# Mutating a nanobody against an anti-sigma factor antagonist

The target was an anti-sigma factor antagonist from Pseudomonadota, possibly a single domain of it.

Target sequence: MRVAKEVRDDRTVLSIQEDRIDAHNSGELKDVVLKTLEGGAQNVVIDLARVQFIDSSGLGALLSGYKNASLRSSGFALAGLQPRVRSMFELTRLHRVFDIYPSLQLALSA

Starting nanobody sequence: EVQLVESGGGVVQPGGSLRLSCVASRIIVSLSRMAWYRQTPGNQRDWLATIRTSGNLAYADSVKGRFTVSRDNAKNTVYLQMNSLRPEDTALYYCRDTRYHYWGQGTLVTVSS

The predicted pose of the binder on its target:
């Protein structure tokens, strides 16, 4: 999985460089998030601006990241959901679980 | 276990003011990135304002100029002063340390004519 990692202030940004998150790569997403948290990141932001599609495996990986962050008292937020991806969060009601920002810039301002 | 208790909500007329309080335990607000959010039924929680450890402030465009975030470190409390209230400000209001995934019950603000 192609992921760009950047530290800005107290935030660690993971920018997903893939068009899709599905069963083929959801395990890698889960691993990247876990390693970032194990490395001591206190606030993780997942930038999904390039992601055009997500399925139940991808949603599960993000939820696993959220739960792992919670166990470590680390922040976990999502940014830049495209309309189709946002619709999947709304259909599953996960938009009420995650902190979701319209853009990376707004997530970093918060 | 971190606990944040919001209070100060109520019913006000358009153009009115309210001051919300957020009392924290098991964290030190001056050492935390503290933020206010609001939520209407069926929708996600929307970010409104942040006070950083440095004291630097940030606001969402929808509330900038009308809302002010502040803190009282001796009381371990964060405030949201809300002025020029509008019906669209009607929501359940939450505060939190942005590291924690805890959402309390919040405090309800109703702006109605």
């Amino acid at each position: 999985m192609r992921v760009a990692k950047e530290v800005r202030d107290d935030r660690t940004v993971l920018s997903i460089q893939e068009d899709r998150i599905d069963a083929h790569n959801s395990g890698e997403l889960k691993d990247v998030v876990l390693k970032t948290l194990e490395g001591g990141a206190q606030n993780v932001v997942i930038d999904l601006a390039r992601v055009q599609f997500i399925d139940s495996s991808g949603l599960g990986a993000l939820l696993s990241g959220y739960k792992n962050a919670s166990l470590r008292s680390s922040g976990f937020a999502l940014a830049g959901l495209q309309p189709r991806v946002r619709s999947m969060f709304e259909l599953t009601r996960l938009h009420r679980v995650f902190d979701i920002y319209p853009s990376l810039q707004l997530a970093l301002s918060a | 276990e971190v606990q944040l208790v919001e209070s100060g909500g109520g019913v006000v007329q358009p153009g009115g003011s309210l001051r919300l309080s957020c009392v924290a335990s098991r964290i030190i607000v001056s050492l935390s990135r503290m933020a206010w959010y609001r939520q209407t039924p069926g929708n996600q929680r929307d970010w409104l304002a942040t006070i950083r450890t440095s004291g630097n402030l940030a606001y969402a465009d929808s509330v900038k100029g009308r809302f002010t975030v502040s803190r009282d470190n001796a009381k371990n409390t964060v405030y949201l002063q809300m002025n020029s209230l509008r019906p669209e400000d009607t929501a359940l209001y939450y505060c939190r340390d942005t590291r924690y995934h805890y959402w309390g019950q919040g405090t309800l603000v109703t702006v109605s004519s």

All structures and binding effects here were computed, and none was tested experimentally.

Mutant 1. The starting nanobody, the first template, received two CDR3 mutations: R to L at position 96 and R to M at position 99. R96 had formed a salt bridge with target D99, and R99 a backbone-to-backbone hydrogen bond with target G75. Given this pair, the model expected greatly diminished binding. No reliable pose emerged. Leucine cannot replace a salt bridge, a plausible cause, though neither mutation was tested alone.

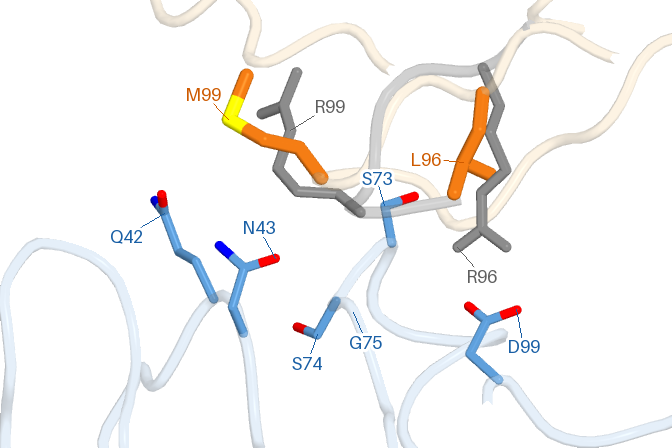
R to L at 96 and R to M at 99, overlaid on the template's pose near target G75 and D99, with old side chains gray, new ones orange and target residues blue. Throughout, dashed lines are the polar contacts of just the one model drawn; the text counts only contacts that most of the models share.

Mutant 2. In CDR1, the mutation was R to E at position 33. The arginine had paired with target D10, rested against the like-charged target R11 and hydrogen-bonded to the backbone of target A110. This variant showed sharply reduced predicted binding. The model could not place it confidently, perhaps because glutamate turned an attraction to target D10 into repulsion.

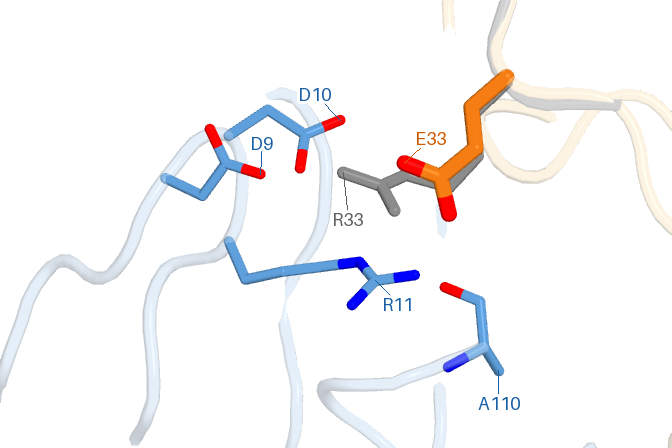
R to E at 33, overlaid on the template's pose near target D9, D10, R11 and A110.

Mutant 3. The mutation T to N at position 50 altered a CDR2 residue that sat against target A110. Under this change, modeled binding was far worse. No dependable pose was found. Asparagine is more polar and lacks threonine's methyl group, so it may have been a poor neighbor for alanine.

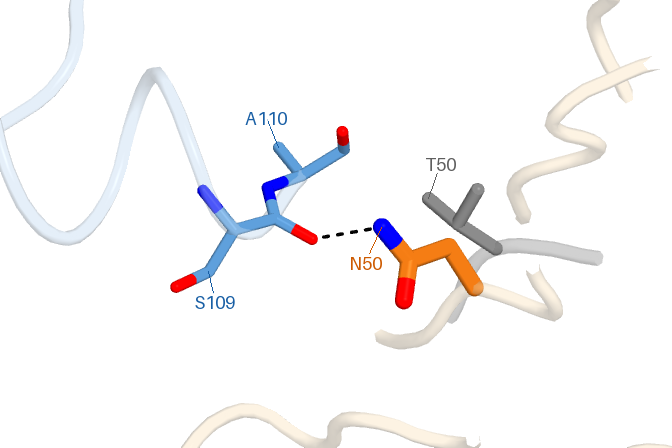
T to N at 50, beside target S109 and A110.

Mutant 4. CDR3 took R to D at position 96, Y to T at position 100 and H to M at position 101. R96 had paired with target D99, Y100 had touched target S73, and H101 had contacted target Y66, A69, S70 and the S74 backbone. Bearing these substitutions, the nanobody was predicted to bind much less strongly. Its placement was uncertain. Aspartate facing aspartate could have been repulsive, but the other mutations may also have contributed.

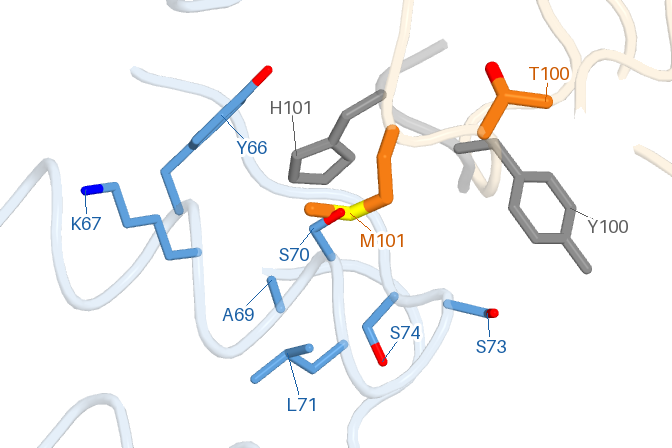
Y to T at 100 and H to M at 101, overlaid on the template's pose near target Y66, S70 and S73.

Mutant 5. The mutation R to D at position 33 replaced the arginine that linked target D10 and the target backbone at A110. The model marked this as probably a far worse binder. It offered no trustworthy pose. Both acidic replacements had now fared alike, suggesting that negative charge suited the area around target D9 and D10 poorly.

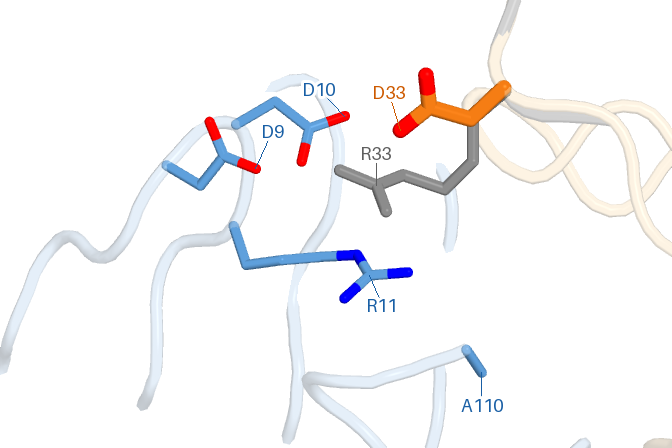
R to D at 33, overlaid on the template's pose near target D9, D10 and R11.

Mutant 6. This mutant combined R to Y at position 33, R to V at position 96 and Y to K at position 100. The arginines had paired with target D10 and D99 respectively, while the tyrosine lay against target S73. Given these mutations, the model expected much weaker binding. The pose was unresolved. Removing two salt bridges at once was a likely cause.

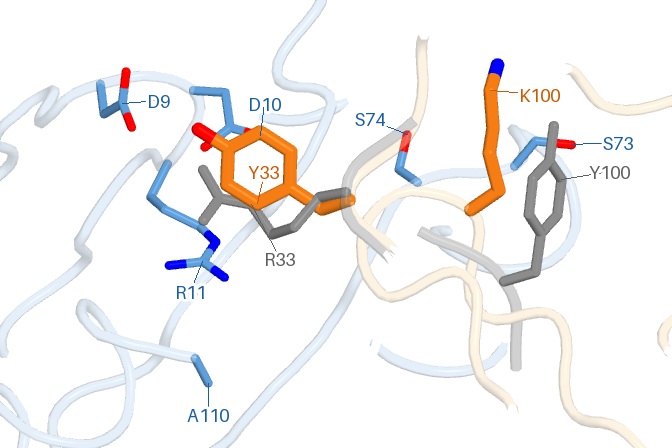
R to Y at 33 and Y to K at 100, overlaid on the template's pose near target D10 and S73.

Mutant 7. In CDR3, T to F at position 98 replaced a residue that only grazed target N43 and G75. The variant showed greatly improved predicted binding and became the template. F98 itself merely brushed target N43, but other contacts shifted. Binder H101 gained hydrogen bonds to target N43 and the target Q42 backbone, and the backbone of the binder's own N43 bonded to target R96. Binder R99, Y100 and H101 lost their respective contacts with target G75, S73 and Y66. The bulky ring probably acted indirectly, by repositioning the loop.

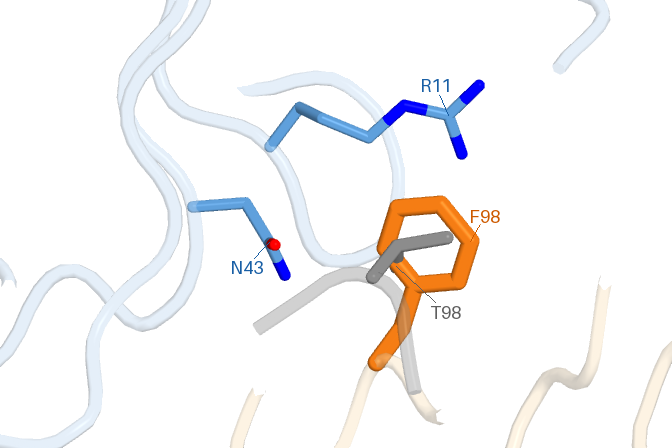
T to F at 98, with target R11 and N43.

Mutant 8. The mutation R to K at position 52 changed a CDR2 arginine that hydrogen-bonded to the target backbone at L108 and S109, close to the positive target R11. Under this swap, predicted binding was about the same, and the template was kept. Lysine made no lasting target contact. Those hydrogen bonds may have been worth little, or their loss may have been offset by less repulsion.

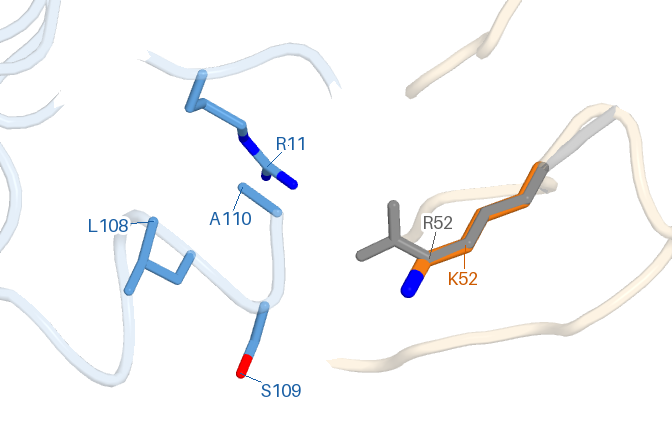
R to K at 52, with target R11, L108 and S109.

Mutant 9. CDR3 received F to T at position 98, Y to N at position 100 and H to N at position 101. F98 and Y100 had lightly touched target N43 and S73 respectively, while H101 contacted target Q42, N43, S74 and G75. Bearing these substitutions, the nanobody was predicted to bind more strongly, and it became the template. N100 hydrogen-bonded to target Q42 and N101 to target N43, while the restored T98 made only glancing contacts. Binder R99 gained salt bridges with target D9 and D10, though the backbone bond to target R96 was lost. Smaller side chains may together have let the loop settle against this acidic patch.

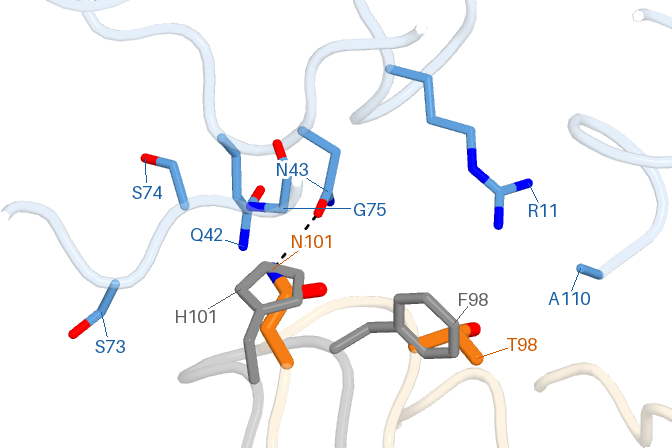
F to T at 98 and H to N at 101, with target Q42, N43, G75 and A110.

Mutant 10. The mutations were R to T at position 33, T to I at position 50 and R to F at position 99. R33 had paired with target D10, R99 with target D9 and D10, and T50 had rested on target A110. The computed verdict was probably a much poorer binder. No convincing pose appeared, plausibly because the acidic patch had lost both positive partners.

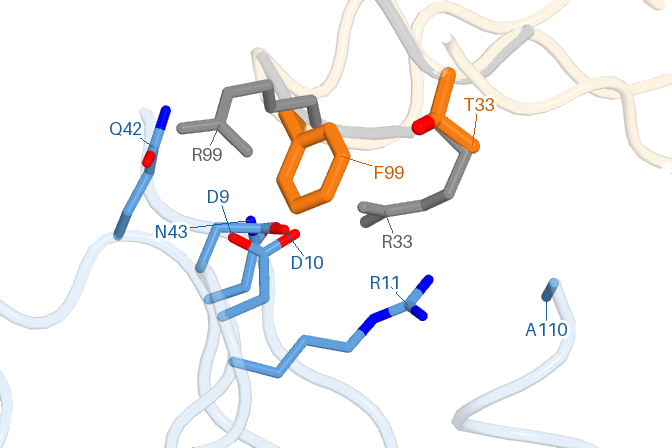
R to T at 33 and R to F at 99, overlaid on the template's pose near target D9 and D10.

Mutant 11. This mutant carried R to K at positions 52 and 99, and N to T at position 101. R52 had bonded to the target backbone at L108 and S109, R99 to target D9 and D10, and N101 to target N43. Given these changes, the model expected severely diminished binding. It settled on no clear pose. K52 had been neutral on an earlier template, which cast more suspicion on the CDR3 mutations. Lysine keeps arginine's charge but lacks its broad, forked tip for engaging two carboxylates.

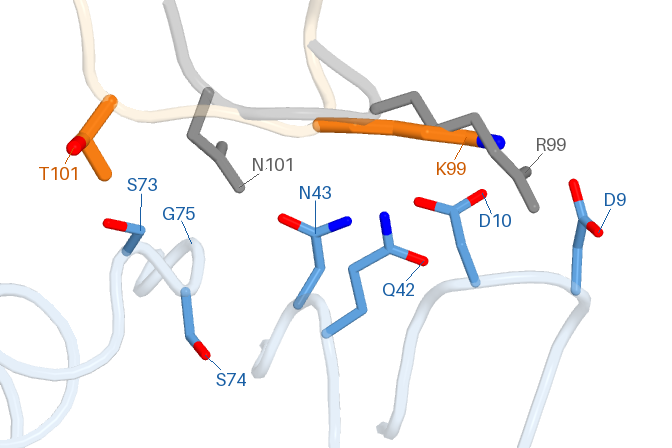
R to K at 99 and N to T at 101, overlaid on the template's pose near target D9, D10 and N43.

Mutant 12. The same sites took R to N at position 52, R to K at position 99 and N to R at position 101. The old residues had held the target's L108 and S109 backbone, acidic patch and N43 respectively. The variant showed greatly reduced binding in the model. With no secure pose, the cause stayed open: lysine may have bridged the acids poorly, or the long R101 may have crowded the loop.

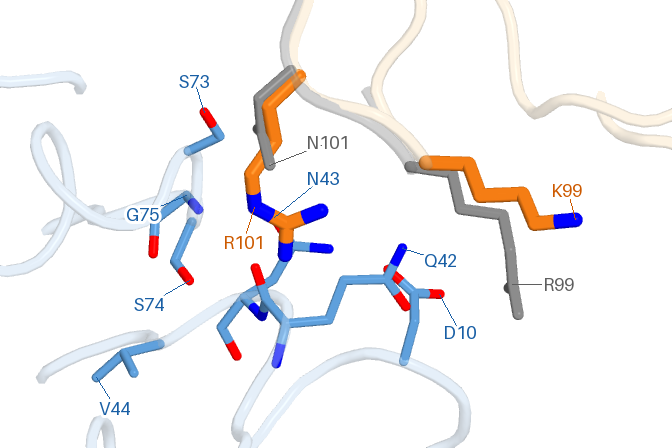
R to K at 99 and N to R at 101, overlaid on the template's pose near target D10, Q42 and N43.

Mutant 13. Here R to N at position 96 accompanied R to K at position 99. Binder R96 had paired with target D99, and binder R99 with target D9 and D10. Under these mutations, predicted binding was far worse. The complex could not be modeled confidently. Every mutant with K99 had fared badly, but always alongside other changes, and losing the charge at 96 could also explain this result.

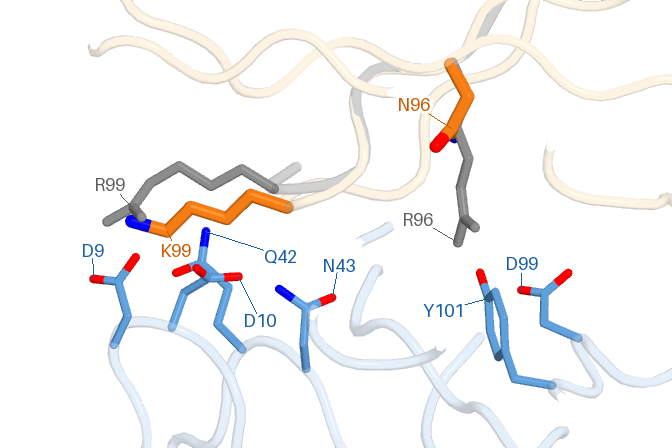
R to N at 96 and R to K at 99, overlaid on the template's pose near target D9, D10 and D99.

Mutant 14. The mutations T to A at position 50 and R to D at position 96 replaced the partners of target A110 and D99 respectively. Bearing both, the nanobody was expected to bind far less strongly. Its position on the target was unclear. Charge reversal opposite target D99 seemed a likely cause, though the smaller alanine may also have loosened the packing.

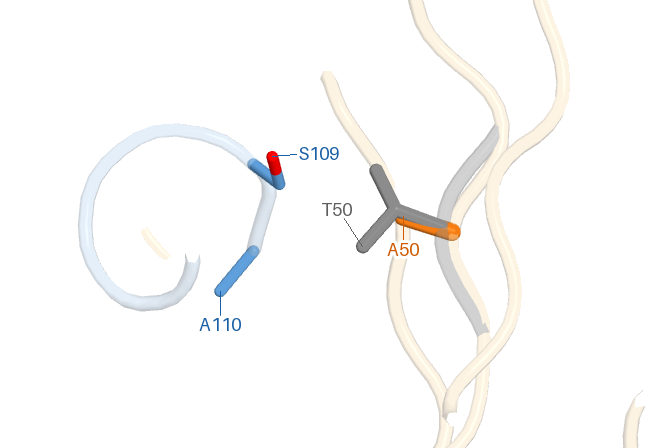
T to A at 50, overlaid on the template's pose near target S109 and A110.

Mutant 15. This mutant joined R to S at position 33 with R to K at position 52. R33 had bonded to target D10 and the A110 backbone, and R52 to the target backbone at L108 and S109. The model rated it as probably a far worse binder. S33 only skimmed target A110, while K52 kept the bond to target L108. Binder R99 also lost both salt bridges and its backbone bond to target Q42. Since K52 alone had earlier been neutral, R33 was the likelier loss, perhaps because it helped hold CDR3 against the acids.

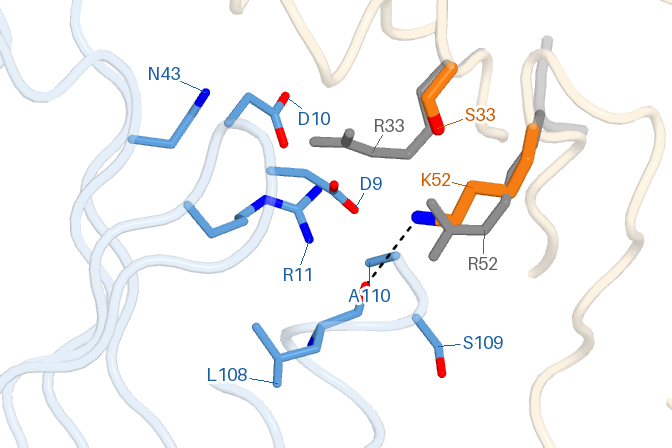
R to S at 33 and R to K at 52, with target D9, D10, L108 and A110.

Mutant 16. The mutations were L to S at position 31 in CDR1 and T to P at position 53 in CDR2. Neither old residue had touched the target consistently. Given this pair, the model expected improved binding, and the mutant became the template. Neither new residue made a stable contact either, but binder R33 gained a salt bridge with target D9. A change in loop shape or stiffness might have helped, although the contacts did not reveal which mutation mattered.

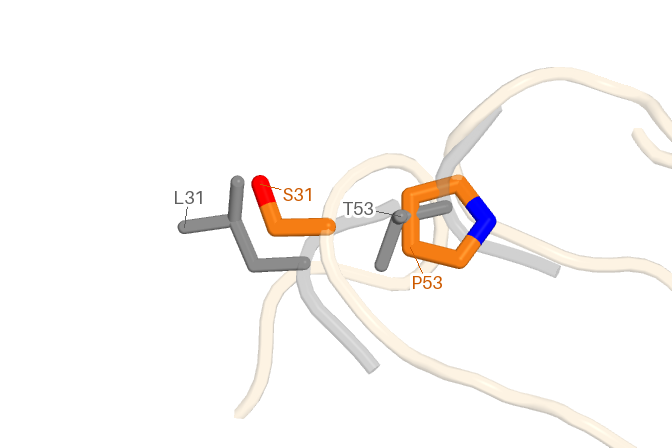
L to S at 31 and T to P at 53, with no target residue near enough to draw.

Mutant 17. This mutant carried T to A at position 50, T to N at position 98 and N to T at position 100. Both threonines had nestled against target A110, and N100 had hydrogen-bonded to target Q42. The variant showed much weaker predicted binding. N98 still met target A110, but A50 made only faint contact and T100 had no steady partner. Binder W47 and R52 lost contacts with target S109, while W47 picked up target L106 and binder R33 picked up target R11 and L108. The nanobody may have slid into a less favorable fit.

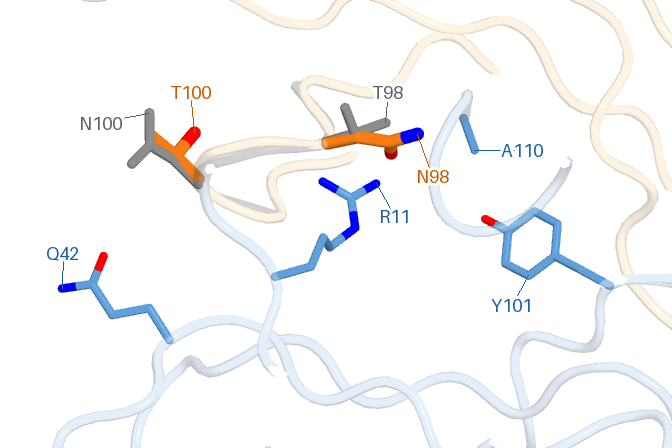
T to N at 98 and N to T at 100, with target R11, Q42, Y101 and A110.

The best design was mutant 16, predicted to bind far better than the start. It carried L to S at 31, T to P at 53, Y to N at 100 and H to N at 101, with position 98 back at threonine.

Final sequence: EVQLVESGGGVVQPGGSLRLSCVASRIIVSSSRMAWYRQTPGNQRDWLATIRPSGNLAYADSVKGRFTVSRDNAKNTVYLQMNSLRPEDTALYYCRDTRNNYWGQGTLVTVSS

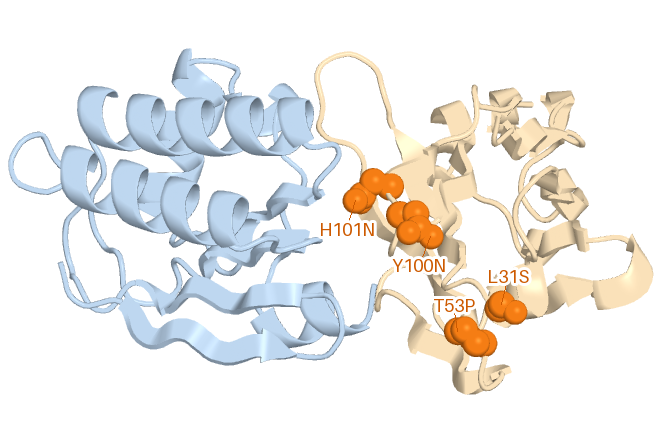
The final complex, with the target pale blue, the binder pale orange and side chains that differ from the start as orange spheres.

The predictions favored arginines facing the target's acids: binder R33 and R99 at target D9 and D10, and binder R96 at target D99. Of these three, only position 33 was tested alone. They also favored small polar side chains in CDR3, with N100 and N101 hydrogen-bonding to target Q42 and N43, and threonines at 50 and 98 against target A110. S31 and P53 helped as a pair without steady contact, while position 52 tolerated lysine as a single mutation.

The unmutated framework supplied the rest of the modeled interface: binder Y37 and W47 met target Y101, binder Q44 bonded to target R86 and I100, and the binder's G42 backbone reached target H95. The changes to avoid, by these predictions, were acids at 33, asparagine at 50, and combinations that replaced T50 or any of the three salt-bridging arginines, even with lysine at 99.